Designing a minibinder against a SnoaL-like domain

The binder covers a largely hydrophobic patch of helices and loops, with acidic residues along its rim, on a SnoaL-like domain-containing protein from Actinomycetota. All structures and binding effects here are computed predictions and should not be read as experimental findings.

Target sequence: MPADPETTVAGLWAALSDRDWDRLQTFLAPDCIYLDVPVGPAAAARGPEDIVKRLKIGIAPLAAYENFPGLMVSNGVDVMYEHSEQWRWPTGESALLPFVSVHRVSDGKITLWKDYWDMGALANHAPPSWLEDFANADMSWVFDATGLV

Starting binder: MSEKVLKLLKTKKNIEELKKVLKKFLEFYKKQEFTDPFEKARNKAAIKALEKIIEKIDNGELEPQEIINSVYFALSFAPEPEGFDEFIEEAKK

A model of the two together, with the target as the first chain:
């Protein structure tokens, strides 16, 4: 009997909070689409391996990464999860990023992962070096999900 | 802003055309005068990212789709300056 959608989503975020990339992947369907809504669907990621590549660009460099749970509601398939993230860079900057994640769950696996957040809350606090380093990142993960999500 | 950037970059057919557009972006962002300290920092970071991408192009390190992906992603975090829509239309030419 598959876990309810809320339990699956809570497991995903617990794994991500630990930056446990192997455990994170166990919650993702093979064709799961991940995107940051402020970035847009043209730079989405598909599948557990590419989603991890994308996530690492953002949070692997952080000195500290914390998730604070909030309201979670479900219609039995979709989950809306209000929460927040505290980012701390090794150079001393910090950002508190209010977040809503929207997930779809099928057969105990996440098939859709959309993160709604404010670009200013992140970009206005990040060190310029973090933004500059996107030029060095592996972009092989990019999947154009325009029209699919 | 990011969608307009992507559309523009996708109109270019080879690395030399992409590089010319990237140089136009670089000149555009270098002319911006932001009063907010955070927007200034984001603009400077966008300039540095574009310079690095051009360096990688010159070193033969990137294929066209990698260039498009790198610019699109990096500029997603840049501030949207005044005159951006006009710049995009002019850069298409």
């Amino acid at each position: 009997m598959p876990a309810d959608p809320e339990t699956t989503v809570a497991g995903l975020w617990a794994a991500l909070s630990d930056r446990d990339w192997d455990r994170l992947q166990t919650f993702l369907a093979p064709d799961c689409i991940y995107l940051d809504v402020p970035v847009g669907p043209a730079a989405a990621a598909r599948g557990p391996e590419d989603i991890v590549k994308r996530l690492k660009i953002g949070i692997a460099p952080l000195a500290a990464y914390e998730n604070f749970p909030g309201l979670m509601v479900s219609n039995g398939v979709d989950v809306m999860y209000e929460h927040s993230e505290q980012w701390r860079w090794p150079t001393g900057e910090s950002a508190l990023l209010p977040f809503v994640s929207v997930h779809r769950v099928s057969d105990g696996k996440i098939t859709l992962w959309k993160d709604y957040w404010d670009m200013g809350a992140l970009a206005n606090h990040a060190p310029p070096s973090w933004l500059e380093d996107f030029a060095n990142a592996d972009m092989s993960w990019v999947f154009d999900a325009t029209g699919l999500v | 802003m990011s969608e307009k950037v992507l559309k523009l970059l996708k109109t270019k057919k080879n690395i030399e055309e992409l590089k010319k557009v990237l140089k136009k972006f670089l000149e555009f962002y270098k002319k911006q005068e932001f009063t907010d300290p955070f927007e200034k920092a984001r603009n400077k970071a966008a300039i540095k990212a574009l310079e690095k991408i051009i360096e990688k192009i010159d070193n033969g390190e990137l294929e066209p789709q990698e260039i498009i992906n790198s610019v699109y992603f990096a500029l997603s975090f840049a501030p949207e300056p005044e005159g951006f829509d006009e710049f995009i239309e002019e850069a298409k030419k």

Substitutions always refer to the 93-residue binder. Each variant is built on the running best, initially the starting design.

1. Problem: Does S2W+I53F+S70E push predicted affinity up or down? Binder S2 grazes target V39, I53 rests on target A135, and S70 brushes target M139. Solution: Sharply down. E70 meets target M139, but neither new aromatic residue finds a steady partner. Binder N69 loses its hydrogen bond to the target M139 backbone, which may contribute.

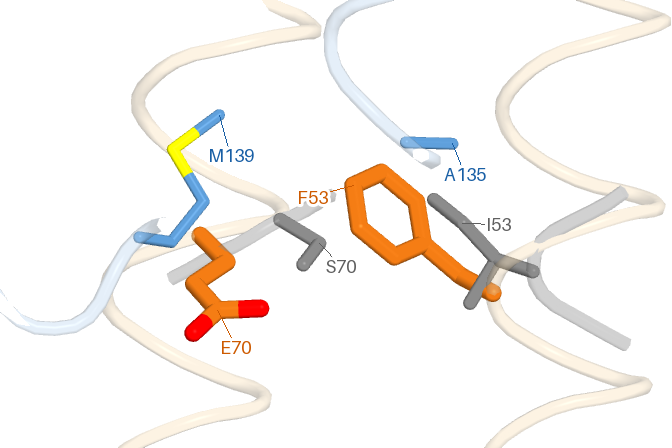
S70E and I53F near target A135 and M139, with old side chains gray, new ones orange and target residues blue. Dashes in these pictures mark polar contacts in a single prediction; the text follows the consensus of the predictions, so the two can differ.

2. Problem: Is S2A+R42E+F77G predicted to bind more strongly or weakly? Binder S2 grazes target V39, R42 hydrogen-bonds to target N124, and F77 nestles among target V39, M119, W130, L131 and F134. Solution: Far more weakly. No reliable binding arrangement emerges. Removing the F77 ring probably empties a hydrophobic pocket, though the charge reversal could also matter.

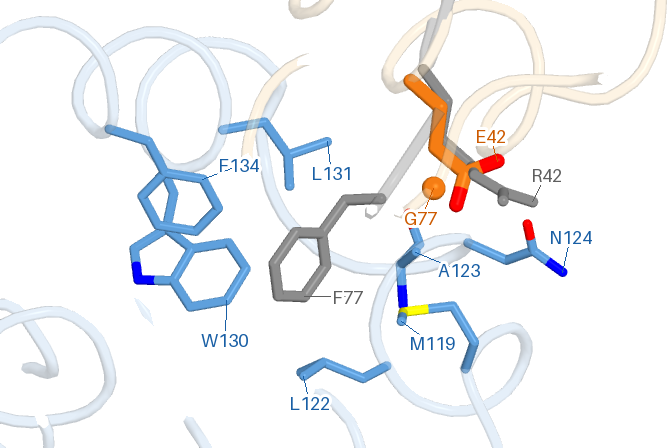
F77G and R42E, laid onto the earlier pose, near target M119, N124, W130 and F134.

3. Problem: Would you estimate that A49G+S70R+Y72I improves, impairs or maintains predicted binding? Binder A49 lightly touches target E132 and A135, S70 brushes target M139, and Y72 hydrogen-bonds to the target V39 backbone. Solution: It is predicted to improve binding, and becomes the running best. R70 lies along target M139 and hydrogen-bonds to the backbone of target A135 and A137, while G49 and I72 make only slight contact. Arginine's reach may help, but its effect is not isolated.

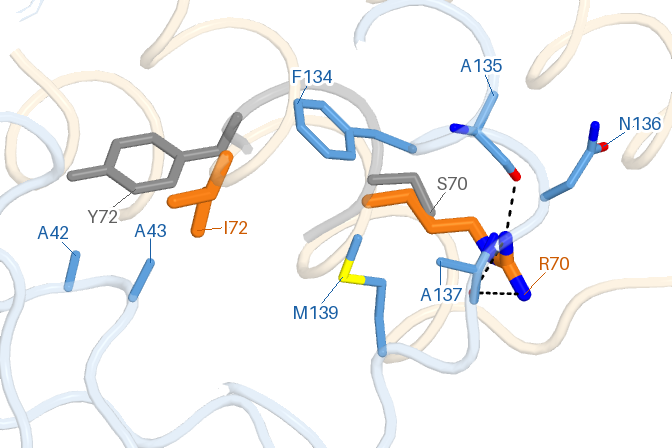
Y72I and S70R near target A42, A43, A135, A137 and M139.

4. Problem: Which way does K10R+F38N+N69S move predicted affinity? Binder K10 now only grazes target D144, F38 leans on target N124, and N69 hydrogen-bonds to the target M139 backbone. Solution: Up, so all three carry forward. The pose shifts, and R10 forms a salt bridge with target D144 and a hydrogen bond with target T146. N38 and S69 bond to the backbone of target A123 and A42, respectively. Together, these polar links plausibly secure the patch's edges.

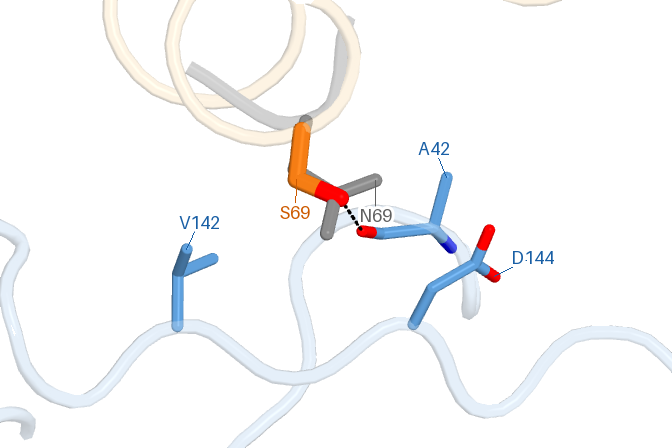
N69S near target A42, V142 and D144, with the old binder laid onto the new pose.

5. Problem: Is R42G+F73W expected to be a stronger or weaker binder than the running best? Binder R42 touches target A123 and L131, while F73 sits among target R54, I57, F134, M139 and W141. Solution: Weaker, by prediction. W73 keeps those neighbors and hydrogen-bonds to the target F134 backbone, but G42 loses contact. Glycine may destabilize its helix, or tryptophan may crowd the pocket.

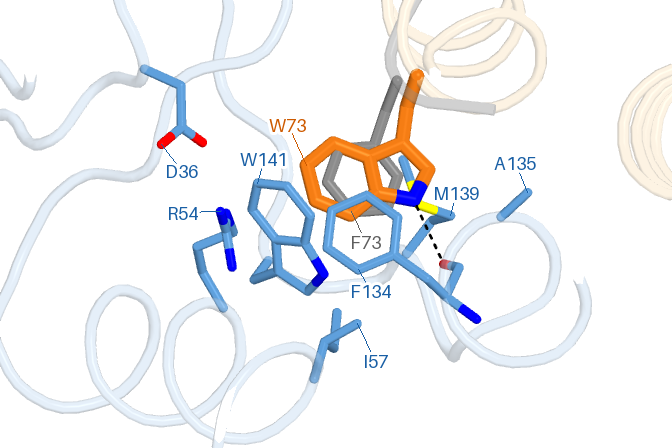
F73W among target R54, I57, F134, M139 and W141.

6. Problem: Does N38F+V71T+I72Y improve, impair or maintain modelled binding? Binder N38 bonds to the target A123 backbone, V71 has no steady partner, and I72 rests on target A43. Solution: It is predicted to impair binding greatly. Y72 regains its bond to the target V39 backbone, but F38 cannot keep asparagine's bond, and binder Q65 loses target D144. The restored rings may suit the shifted pose poorly.

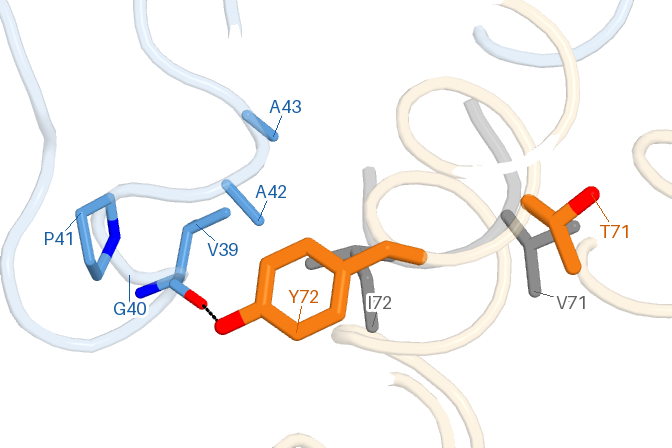
I72Y and V71T near target V39, G40, A42 and A43.

7. Problem: What is your view of N38S+K48V: computed affinity up or down? Binder N38 bonds to the target A123 backbone, and K48 just reaches target N136. Solution: Up, in the prediction, giving a new running best. S38 keeps the backbone bond, V48 settles against target E132 and N136, and binder K44 also meets target E132. Compact side chains may let this helix sit more snugly.

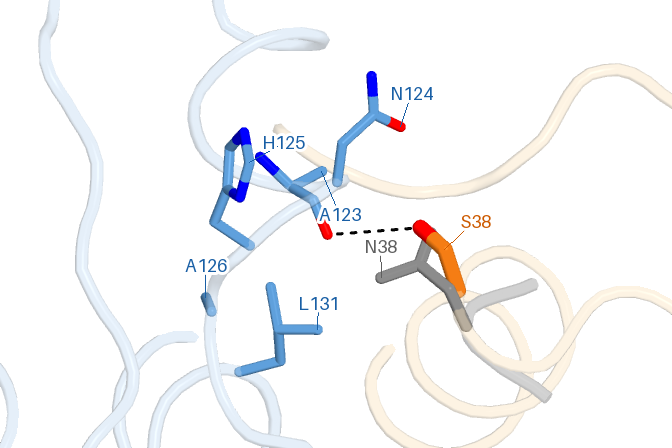
N38S near target A123, N124 and H125.

8. Problem: Is R70L+S76I+F77I expected to bind more strongly or weakly? Binder R70 touches target M139, S76 touches target F134, and F77 fills the pocket lined by target M119, L122, A123, W130, L131 and F134. Solution: More weakly, as modelled. L70 and I76 gain hydrophobic neighbors, but I77 reaches only target L131 and F134. Isoleucine probably underfills the pocket.

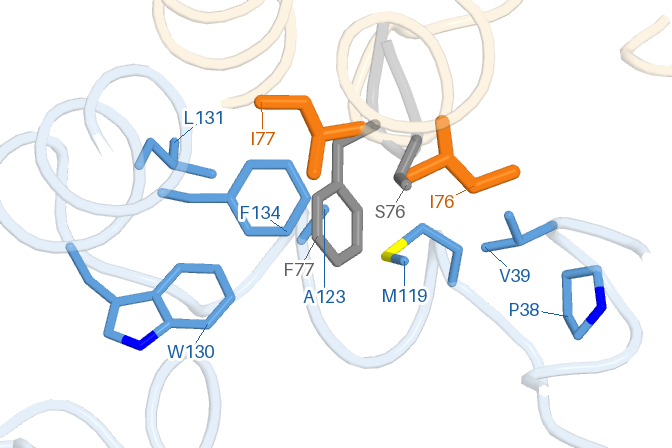
F77I and S76I near target V39, M119, W130, L131 and F134.

9. Problem: Estimate whether S2A+A45L improves, impairs or maintains predicted binding. Binder S2 hydrogen-bonds to the backbone of target P38 and V39, and A45 lies against target L131 and E132. Solution: It is expected to impair binding severely. A2 loses those bonds, L45 touches target L131 and A135, and binder K44 and V48 leave target E132. Leucine may wedge the helices apart.

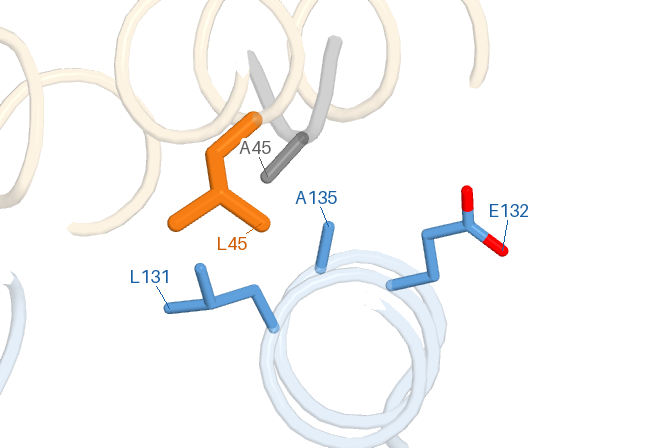
A45L beside target L131, E132 and A135.

10. Problem: Does S2P+S76M raise or lower predicted affinity? Binder S2 bonds to the backbone of target P38 and V39, and S76 touches target F134. Solution: Neither, it seems, so the running best stays. P2 rests on target V39, and M76 extends to target V39, W117 and M119. New hydrophobic contact may offset the lost hydrogen bonds.

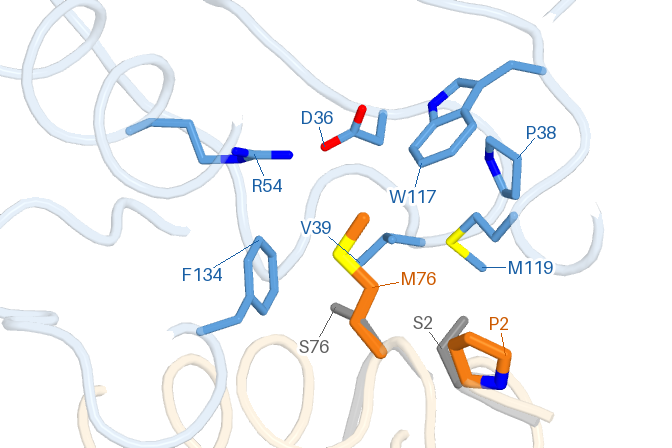
S76M and S2P near target V39, W117, M119 and F134.

11. Problem: Is L6F+R10H+R70Y modelled as a stronger or weaker binder? Binder L6 touches target A42, R10 links to target D144 and T146, and R70 touches target M139. Solution: Predicted to be about on par, it is not kept. H10 loses the links, while F6 reaches target T146 and Y70 reaches target V142. The rings perhaps compensate for the missing salt bridge.

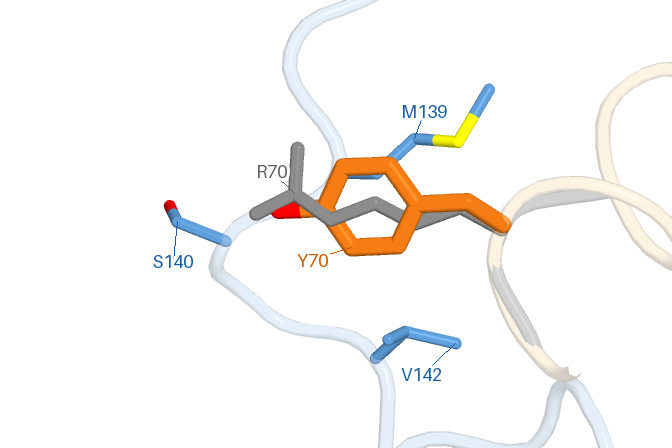
R70Y near target M139, S140 and V142.

12. Problem: Will A45M+I72M improve, impair or maintain computed binding? Binder A45 faces target L131 and E132, and I72 rests on target A43. Solution: A large impairment is predicted. M45 reaches target L131 and F134, M72 makes only glancing contact, and binder K44 and V48 again lose target E132. Space at position 45 appears tight.

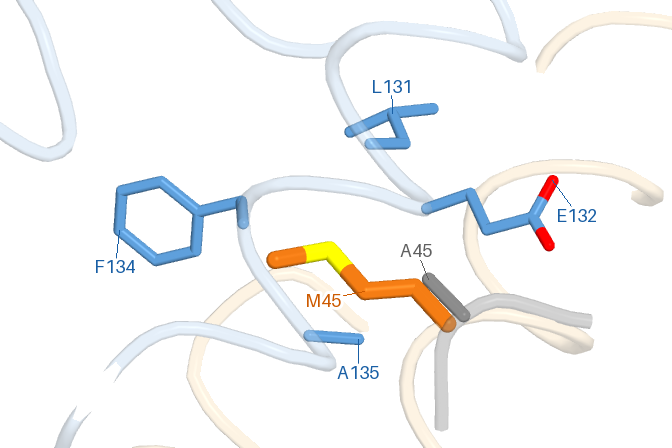
A45M near target L131, E132 and F134.

13. Problem: Would you expect R70W+I72F+F73Y to push predicted affinity up or down? Binder R70 touches target M139, I72 touches target A43, and F73 occupies the pocket by target I57 and W141. Solution: Down, as computed. W70 stays on target M139, F72 moves to target A42, and Y73 bonds to the target F134 backbone but loses target I57. The combined bulk may disturb the fit.

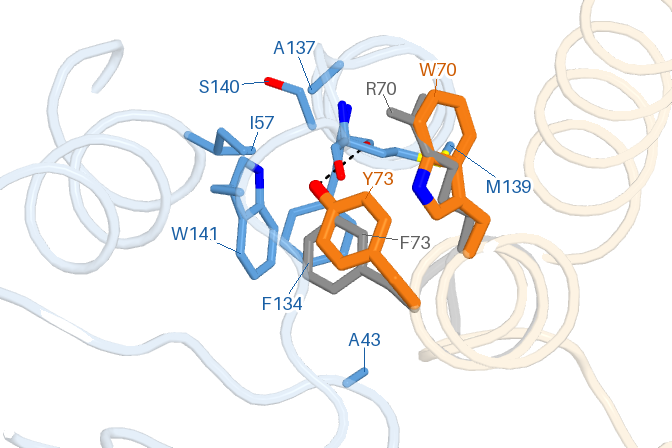
F73Y and R70W near target I57, F134, M139 and W141.

14. Problem: Is A45Y+V48N expected to be stronger or weaker than the running best? Binder A45 meets target L131 and E132, and V48 meets target E132 and N136. Solution: Its predicted binding is far weaker. Y45 touches target L131, F134 and A135, while N48 only skims target A135. Each larger residue tried at position 45 accompanies a steep drop, suggesting crowding, although none is tested alone.

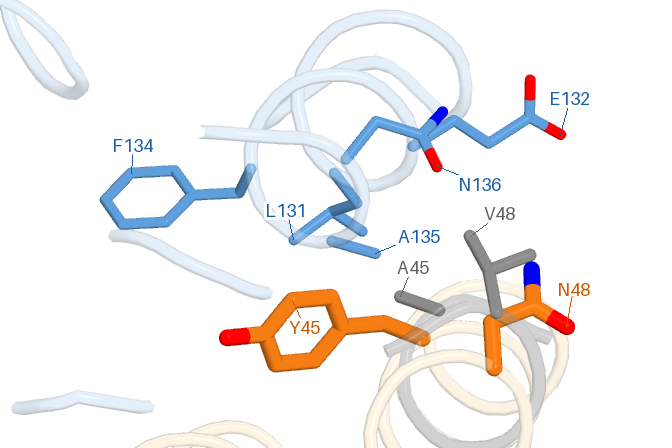
A45Y and V48N near target L131, E132, A135 and N136.

15. Problem: Estimate the effect of F34Y+V48K+V71T on modelled binding. Binder F34 and V71 have no steady target partners, while V48 lies against target E132 and N136. Solution: It is predicted to impair binding. K48 gains a salt bridge with target E132 but loses target N136, and Y34 and T71 remain unengaged. Valine's fit may outweigh an exposed ion pair, or the other substitutions may unsettle the binder's fold.

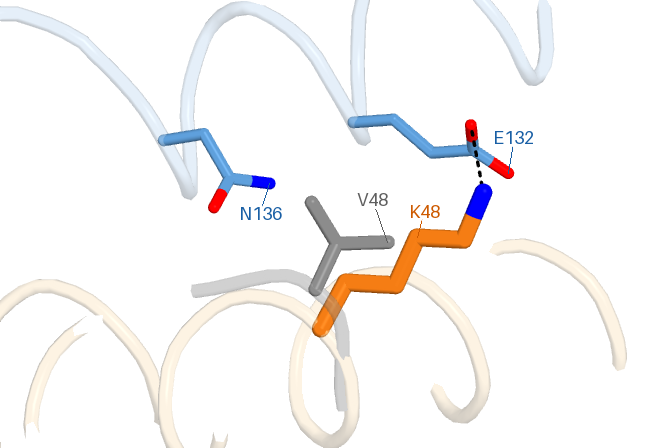
V48K beside target E132 and N136.

16. Problem: Does S69I+F77Y send predicted affinity up or down? Binder S69 bonds to the target A42 backbone, and F77 fills the pocket around target W130. Solution: Steeply down. I69 still touches target A42 but loses the bond, and Y77 loses target L122 and A123. A hydroxyl may be unwelcome in this hydrophobic pocket, though either substitution could be responsible.

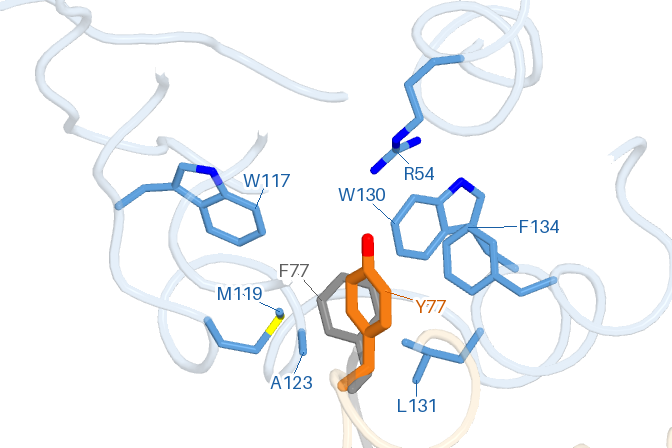
F77Y among target M119, W130, L131 and F134.

17. Problem: Is T11S+E63D computed to be a stronger or weaker binder? Neither binder T11 nor E63 steadily touches the target. Solution: Neither, with predicted binding about on par, and the running best stays. The new residues also lack steady contacts, as might be expected of conservative substitutions away from the interface.

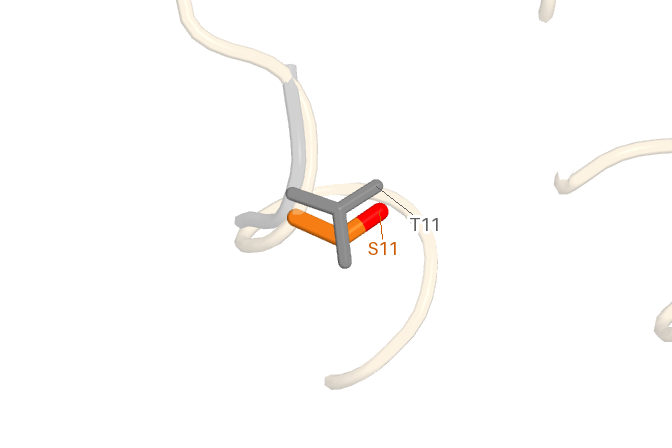
T11S, with no target residue close enough to be drawn.

The overall best is variant 7, carrying K10R+F38S+K48V+A49G+N69S+S70R+Y72I. It is predicted to bind far better than the starting design, with a confidently modelled interface.

Final binder: MSEKVLKLLRTKKNIEELKKVLKKFLEFYKKQEFTDPSEKARNKAAIVGLEKIIEKIDNGELEPQEIISRVIFALSFAPEPEGFDEFIEEAKK

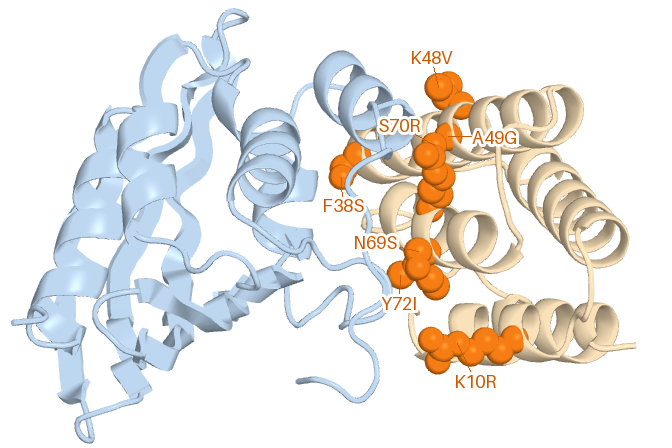
The final complex, target pale blue and binder pale orange, with side chains that differ from the start as orange spheres.

What does this target want? Since substitutions always come in groups, each preference is an inference. The predictions favor two phenylalanine anchors: binder F73 against target I57, F134, M139 and W141, and binder F77 against target M119, W130, L131 and F134. Along the binder's third helix, they favor alanine at 45 and valine at 48, lying close to target E132.

Around this core, they favor serines at binder 38 and 69 that bond to the target backbone, and a modest hydrophobic residue, isoleucine, at 72. Binder R10 complements target D144 and R70 covers target M139, though both can be replaced in a compensating combination, as can binder S2 and S76. The predictions discourage enlarging binder position 45, replacing either anchor, and adding bulk merely to gain contacts.